User: The target is a bacterial protein annotated as Pathogenicity locus. Its site spans helices and loops, and the binder is an antibody Fv.

Target: MYHKDFQRIPGVGKSIARDLWDLGYRSTSDLRCQDPEDMYARLCLIRGGRLDRCLLYVFRCAVYFASETAHDPDLLKWWNWKD

Starting antibody: VH: QVQLQESGPGLVKPSETLSLTCTVSGGSLSTDPYVFGWIRQPPGKGLEWIGSIYPGDITNYNPSLKSRVTISVDTSKNQFSLKMNSMTAADTAVYYCARALDDEGGFFGGILDFFIAYWGQGTLVTVSS VL: QSALTQPPSVSGAPGQRVAISCTGSSANIGADNDVHWYQQLPRTAPKLLIYGNSKRASGVPDRFSGSQSGTSASLVITGLQPEDEADYFCQSADDRLRSIVFGTGTKVTVL

Co-folded model of the target and the binder:
Amino acid sequence: MYHKDFQRIPGVGKSIARDLWDLGYRSTSDLRCQDPEDMYARLCLIRGGRLDRCLLYVFRCAVYFASETAHDPDLLKWWNWKD
Amino acid sequence: QVQLQESGPGLVKPSETLSLTCTVSGGSLSTDPYVFGWIRQPPGKGLEWIGSIYPGDITNYNPSLKSRVTISVDTSKNQFSLKMNSMTAADTAVYYCARALDDEGGFFGGILDFFIAYWGQGTLVTVSS
Amino acid sequence: QSALTQPPSVSGAPGQRVAISCTGSSANIGADNDVHWYQQLPRTAPKLLIYGNSKRASGVPDRFSGSQSGTSASLVITGLQPEDEADYFCQSADDRLRSIVFGTGTKVTVL
């Protein structure tokens, strides 16, 4: 149940919603102004190893989503946040 | 309707590189948010995911195969391909190309939370000296 | 290395109900990752049967149903028909393995 709010974020399904919960977030608004690089690094520590870099791209997209009230549709596609 | 067709050699010698191509018809690789991939099935056995390619040439591979697998796309030919190095007898299988969809309008939430909506016919690859 | 375990075979007479279990763990089905099901008729490619735990693919009869609870999923076939004789595979994502995983496969025999 606590994963449902996060799953409204484009590119965030059940697995990544759990990742956000484990990082200490409880709602989409908690992602405002967060640092995606820090989120990725902290999650790697929690999971005990290096995670797929696609997850960082999803975090960049998620922080953008939560930080803006109006969104560019192309920036809601997590693959467009690739380095 | 989207259709997928594998092509490539049916016989590969041990230690050589497998190269397979999947031709996509009824859809475009250059504009769509869907995911393509490769899955294999040893004769009489189960299915194993090899890897997938997302929009933007982003790839994700089965970690047990990652060191010897490359998946790529040629949008001008509407094709994607598999290369697998250092083939052994254990790699003998039917190889399927695949198109994946998700339940969320092509955003592929969870990265690996997708289903295989379309399968190619499969091509048997035998690794034999 | 099988993250999703299925019975090797199940059987039933025409018209009967059979159920196929797909047993996983907290790393896959128990992590609330969706379960998908494929039917593979003899000497053919698999085809999508059920996705998102319980949604039927286009053209799949309503005698096929899927469900998920805890760390397991189930595919149920009611009104078993001779053409249902096939291999059935479940699929999910495994968060620990960082991989798509398929079940071990179940052969359904119609008696």

How should I read the results?

Expert: The structures and binding effects may be plausible, but all are computed rather than measured. Numbering is sequential along each chain. Antibody residues are marked heavy or light, and unmarked residues are the target's.

User: The first round is heavy F107V. The phenylalanine rests against P10 and L76, and its backbone hydrogen-bonds to W78. What happens?

Expert: Predicted affinity hardly moves, so the start remains the working design. Valine only grazes W78 and W79, suggesting that the ring's contacts are dispensable.

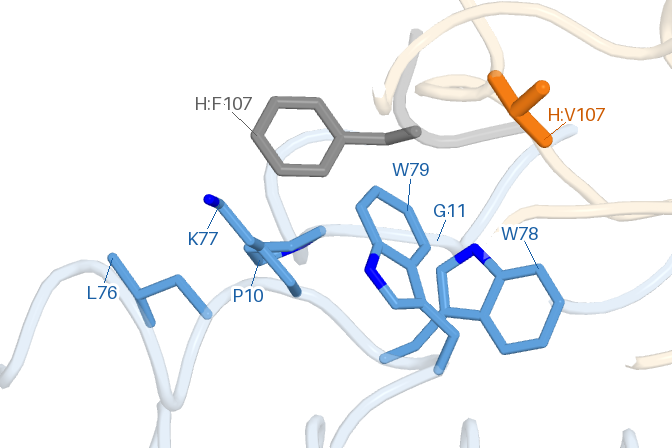
Heavy F107V near P10, L76, W78 and W79, with the old side chain gray, the new one orange and target residues blue. Throughout, dashed lines are the polar contacts of just the one model drawn; a bond that most other predictions lack is treated as absent in the text.

User: Next come heavy G110T, heavy D113Y and light D34E. The glycine brushes G11, G13, S15 and I16, heavy D113 brushes K14 and S15, and light D34 forms a salt bridge with K14.

Expert: The set is computed to be highly unfavorable and is dropped. No reliable pose emerges. Larger side chains may crowd this stretch, but none can be blamed individually.

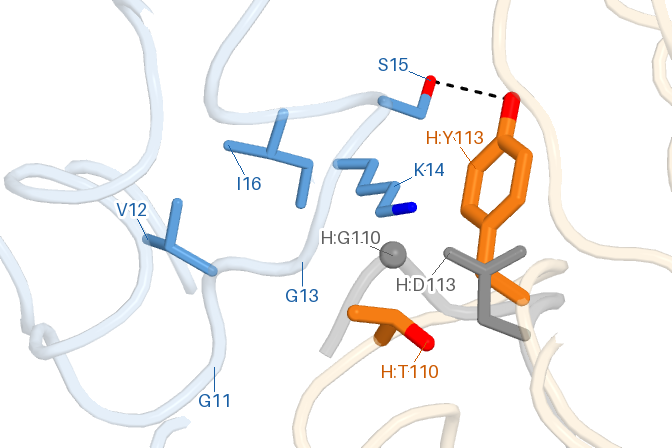
Heavy D113Y and G110T beside target residues G11 through I16.

User: What about heavy N60L, where the asparagine just reaches D52?

Expert: The modelled interface improves, and the change enters the working design. Leucine lies against D52 and C54, probably giving CDR-H2 more nonpolar surface to bury.

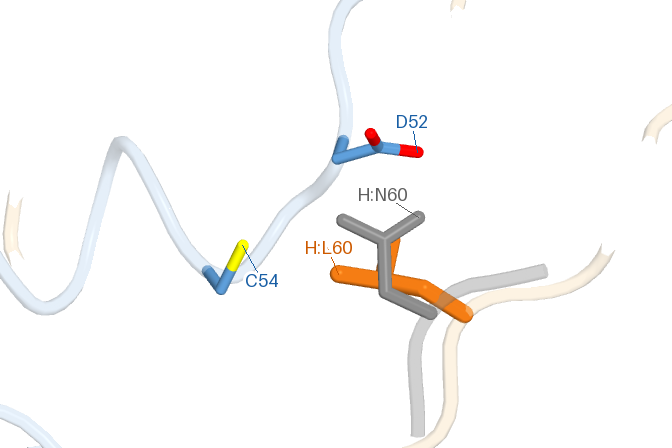
Heavy N60L beside D52 and C54.

User: And heavy D32E, L112F and D113E together? None of the old residues holds a steady target contact now.

Expert: They are expected to enhance affinity and are carried forward. Heavy E113 meets G13 and K14 and hydrogen-bonds to the backbone of K14 and S15. Heavy F112 skims D52, heavy E32 stays unengaged, and light R98 gains a salt bridge with D19. Glutamate's extra reach plausibly brings its carboxylate to free amides at the start of a helix, though this round does not isolate it.

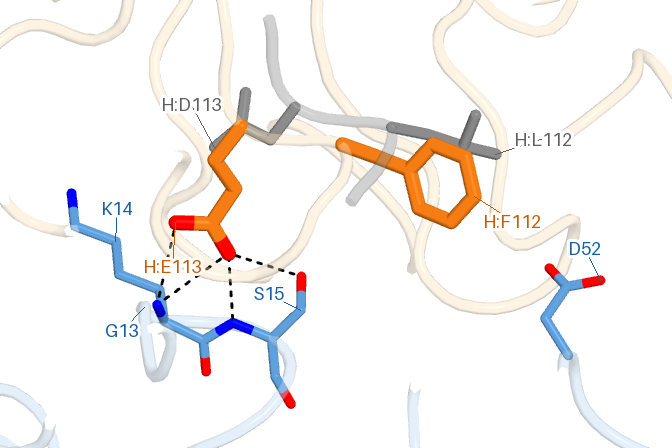
Heavy D113E and L112F with G13, K14, S15 and D52.

User: Consider heavy P55L, heavy L60S and light D32Y. The proline sits on W79 and the leucine on D52 and C54. The aspartate touches M1 and holds K14 by a salt bridge and a backbone hydrogen bond.

Expert: The modelled interface deteriorates sharply, so the working design stays. The antibody cannot be placed with confidence, perhaps because nonpolar packing and a charge pair go together.

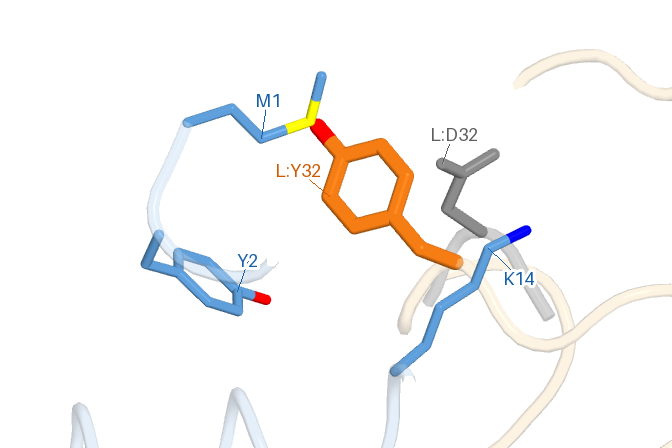
Light D32Y near M1, Y2 and K14.

User: How do heavy Y54D, heavy G109F and light N33Y fare? The tyrosine leans on W78, the glycine grazes G11 through G13, and the asparagine grazes K14, S15 and R18.

Expert: They are expected to reduce affinity greatly and are discarded. Light Y33 contacts K14 and hydrogen-bonds to S15, but heavy D54 scarcely reaches W78, and heavy F109 only skims G11 and V12. Hydrogen bonds from heavy F107 to W78 and light D95 to S15 disappear, as does the light D32 salt bridge. Swapping an aromatic ring for a charge beside tryptophan may contribute.

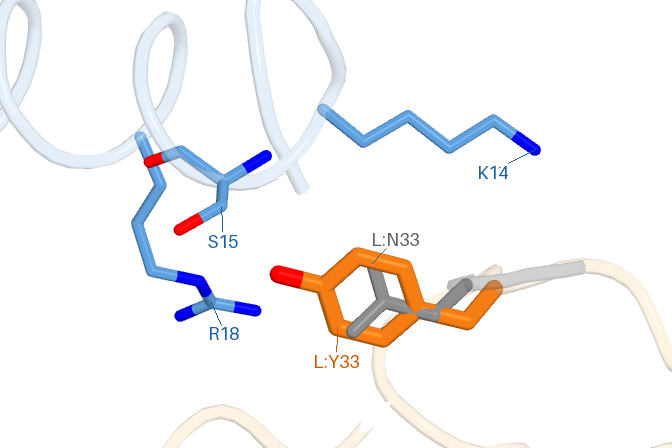
Light N33Y beside K14, S15 and R18.

User: Then heavy G56D, heavy D57L and light A31G? The glycine's backbone bonds to K82, which the aspartate brushes, and the alanine's backbone bonds to R18.

Expert: This round is computed to be very unfavorable and is not kept. The K82 contacts persist, and heavy G109 gains a backbone bond with G13, but the R18 bond and the light D32 salt bridge go. Glycine may loosen CDR-L1.

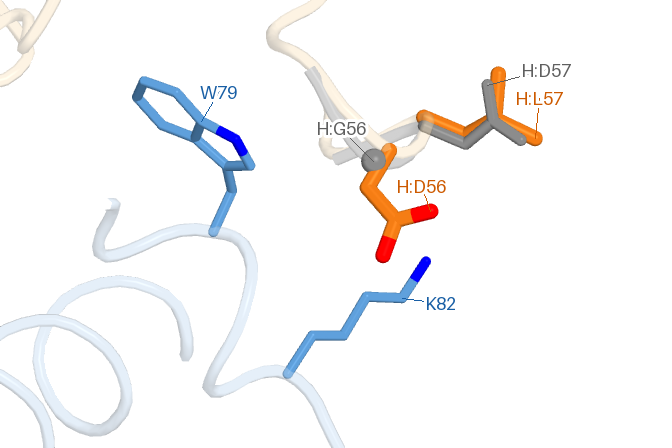
Heavy G56D and D57L near W79 and K82.

User: Light R98 pairs with D19 but sits near the similarly charged R47. What does light R98D do?

Expert: It is expected to reduce affinity severely, so arginine stays. Aspartate merely skims L51, while light A31 loses its bond to R18 and light D32 its bridge to K14. The D19 pairing apparently outweighs any repulsion from R47.

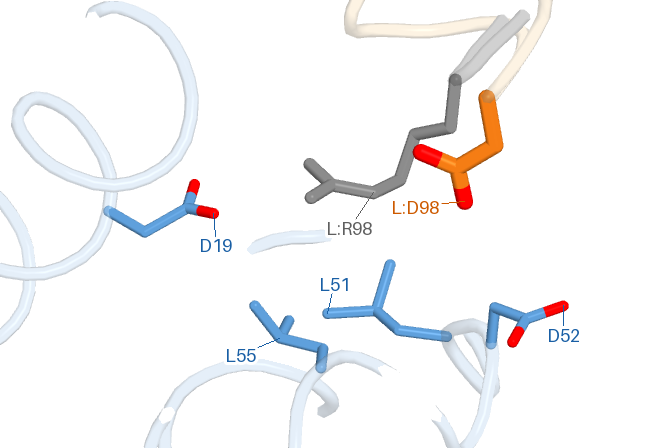
Light R98D with D19, L51, D52 and L55.

User: Take heavy G109L, light A31D and light N33D. The alanine bonds to R18, the glycine lightly meets G11 through G13, and the asparagine skims K14, S15 and R18.

Expert: Computed affinity is about level, and nothing is adopted. The pose shifts: the heavy L109 backbone bonds to W78, light D33 meets K14, and light D31 grazes M1. Heavy E32 pairs with K77, and heavy F108 takes over P10. These gains may offset losing the light D32 salt bridge and heavy F107's hold on P10 and W78.

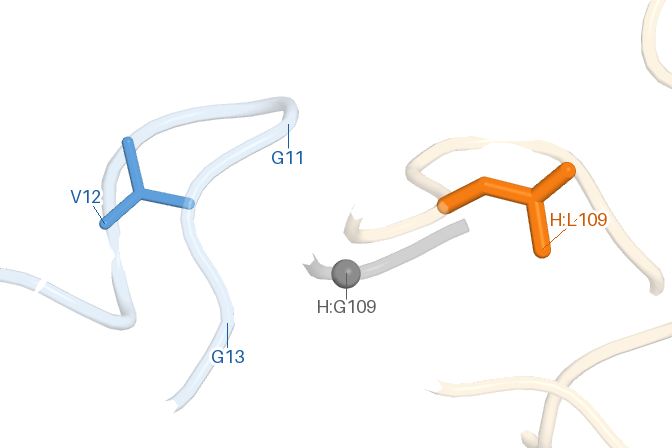
Heavy G109L beside G11, V12 and G13.

User: Does heavy A100L matter? The alanine has no lasting target contact.

Expert: The modelled interface deteriorates, and alanine is retained. Leucine makes no lasting contact either, but heavy F107 loses its P10 packing and W78 bond, while heavy F108 gains a backbone bond with G11. The added bulk probably reshapes CDR-H3.

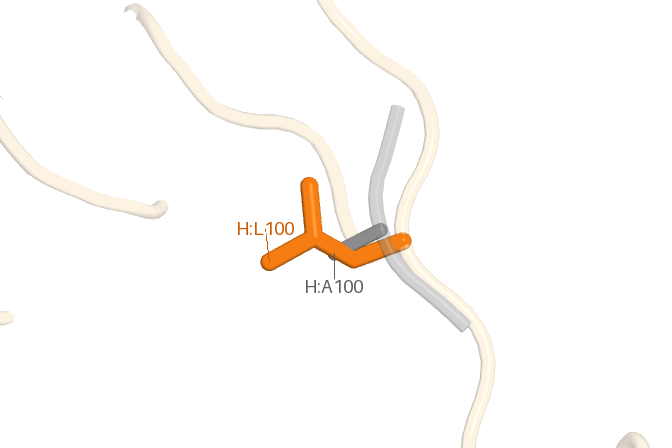
Heavy A100L, with no target residue close enough to draw.

User: Now heavy F107V comes with light N33E and S99A. The phenylalanine touches P10, K77 and W79 and bonds to W78. The asparagine brushes K14, S15 and R18, and the serine is unengaged.

Expert: The combination is computed to be favorable and becomes the working design. Heavy V107 rests on W79, light E33 hydrogen-bonds to the S15 backbone, and light A99 remains unengaged. Heavy G109 gains a backbone bond with G13, while heavy E113's packing against K14 and light A31's bond to R18 lapse. Valine alone is neutral in the starting design, so the new glutamate is a plausible, unproven contributor.

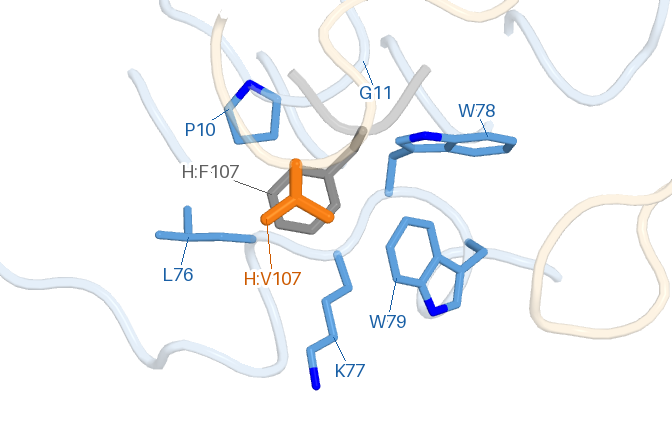
Heavy F107V with P10, K77, W78 and W79.

User: What of heavy G105N, where glycine makes no stable contact?

Expert: Expected affinity is essentially unchanged, and glycine stays. Asparagine finds no partner either, which may be why.

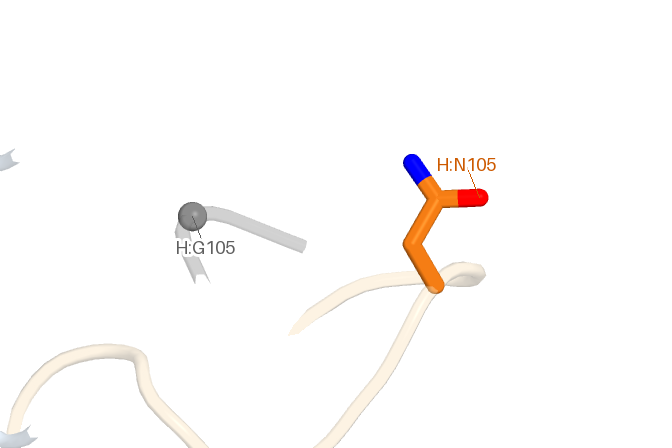
Heavy G105N, with the old binder laid onto the new pose and no target residue near enough to draw.

User: Another round combines heavy I58K, heavy F112N and light D32E. The isoleucine nestles among Y57, W78, W79 and K82, the phenylalanine grazes S15, and the aspartate grips K14.

Expert: These are computed to be strongly unfavorable and are set aside. No dependable pose results. Lysine in an aromatic patch beside K82 seems costly, though the other changes may share the blame.

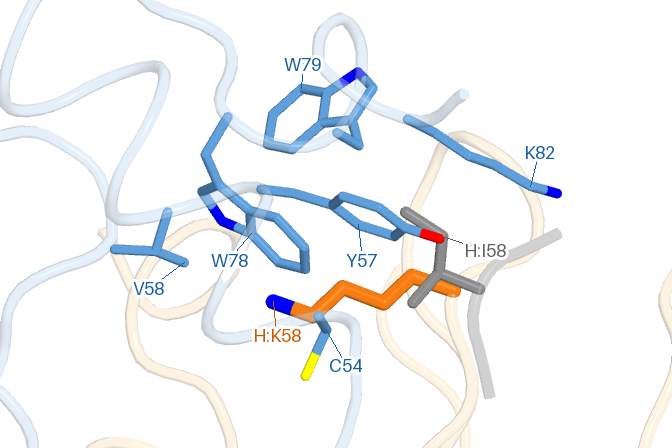
Heavy I58K, laid onto the earlier design's pose, among Y57, W78, W79 and K82.

User: And heavy E113D with light D32P and D95R? The glutamate bonds to the K14 and S15 backbone, light D32 pairs with K14, and light D95 hydrogen-bonds to S15.

Expert: The trio is expected to reduce affinity, leaving the working design as it is. Heavy D113 keeps the backbone bonds, so the shorter acid can reach too. Light P32 touches K14 and R18 without a salt bridge, light D34 closes against K14, and light R95 lands near R18 and R47. Lost attraction and added repulsion are the likely costs.

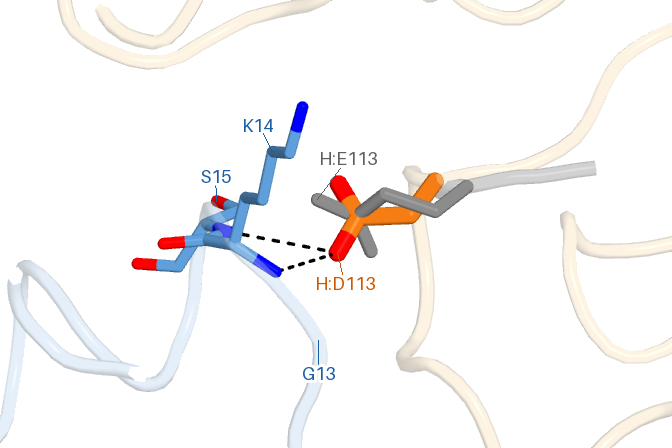
Heavy E113D beside G13, K14 and S15.

User: What follows from heavy G56F, L60V and I111W? The glycine's backbone bonds to K82, the leucine contacts D52, and the isoleucine lies against I16 and W78.

Expert: The modelled interface deteriorates badly, and none is kept. Heavy F56 retains the bond and adds W79, heavy V60 only brushes D52 and C54, and heavy W111 trades I16 for C54. The light D32 salt bridge breaks. Tryptophan may be too large here, or valine too short.

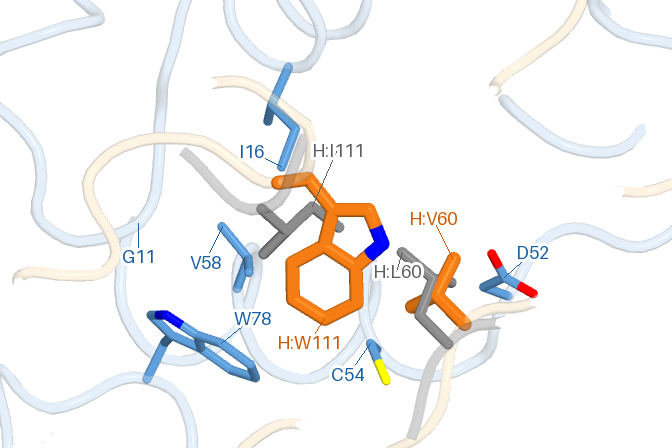
Heavy I111W and L60V with I16, D52, C54 and W78.

User: How about heavy G105D, at that unengaged glycine?

Expert: The computed effect is about neutral, so glycine again stays. Aspartate also makes no stable contact, suggesting a position outside the interface.

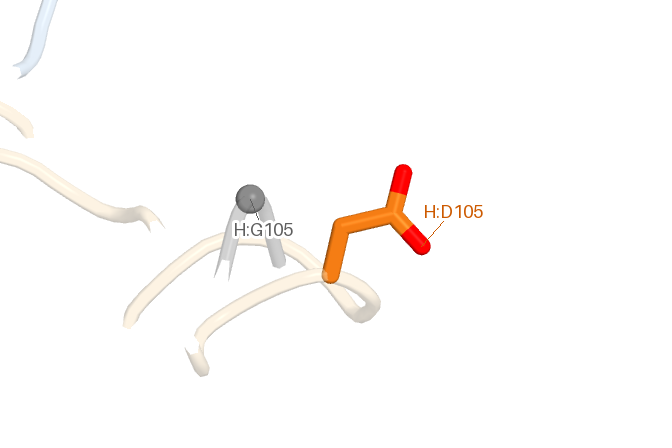
Heavy G105D, with no target residue within drawing distance.

User: And heavy F36L? This CDR-H1 phenylalanine has no consistent contact with the target.

Expert: It is expected to enhance affinity and joins the working design. Leucine has no consistent contact either, but heavy F108 settles against P10 and heavy G109 loses its G13 bond. The effect may be indirect, and the contacts do not clearly explain it.

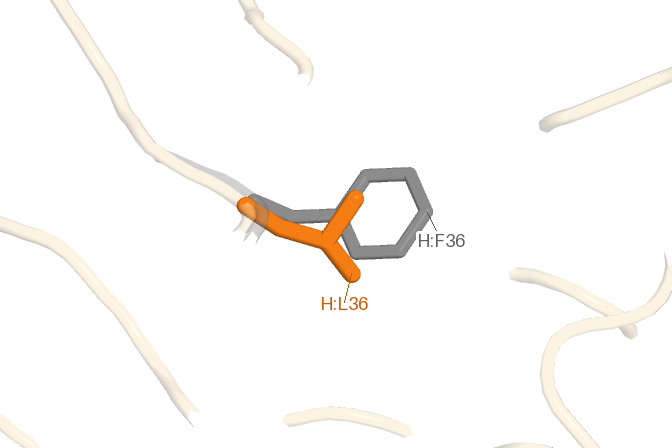
Heavy F36L, with no target residue close enough to show.

User: Which design comes out best overall?

Expert: The one carrying heavy D32E, F36L, N60L, F107V, L112F and D113E, plus light N33E and S99A. It is computed to be far more favorable than the start, with a confidently modelled interface.

Final antibody: VH: QVQLQESGPGLVKPSETLSLTCTVSGGSLSTEPYVLGWIRQPPGKGLEWIGSIYPGDITLYNPSLKSRVTISVDTSKNQFSLKMNSMTAADTAVYYCARALDDEGGVFGGIFEFFIAYWGQGTLVTVSS VL: QSALTQPPSVSGAPGQRVAISCTGSSANIGADEDVHWYQQLPRTAPKLLIYGNSKRASGVPDRFSGSQSGTSASLVITGLQPEDEADYFCQSADDRLRAIVFGTGTKVTVL

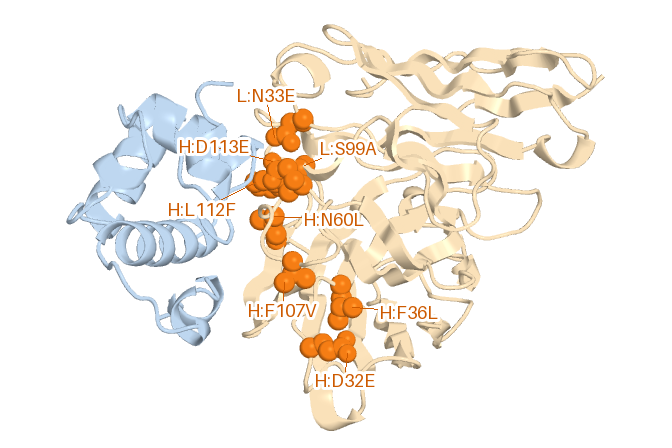
The whole final complex, with the target pale blue, the binder pale orange and side chains that differ from the start as orange spheres.

User: So what does this target want from a binder?

Expert: The predictions favor nonpolar and aromatic cover for W78 and W79, supplied by heavy P33, Y54, P55, I58, V107, F108 and I111. Leucine at heavy 60 extends the packing to D52, which also pairs with framework residue heavy K66.

Around K14 and S15, they favor acids: light D32 and D34 for salt bridges, and heavy E113 and light E33 for hydrogen bonds to the target backbone. Light D95 lies against S15, while light R98 offers D19 a positive partner.

The clearest things to avoid are an acid at light 98 and leucine's bulk at heavy 100, each computed to be unfavorable alone. Grouped changes argue more tentatively against charges at heavy 54 and 58, extra bulk at heavy 110 and 111, and arginine at light 95. Loss of the salt bridge between light D32 and K14 accompanies many setbacks, though also a neutral round, so the predictions generally favor preserving it.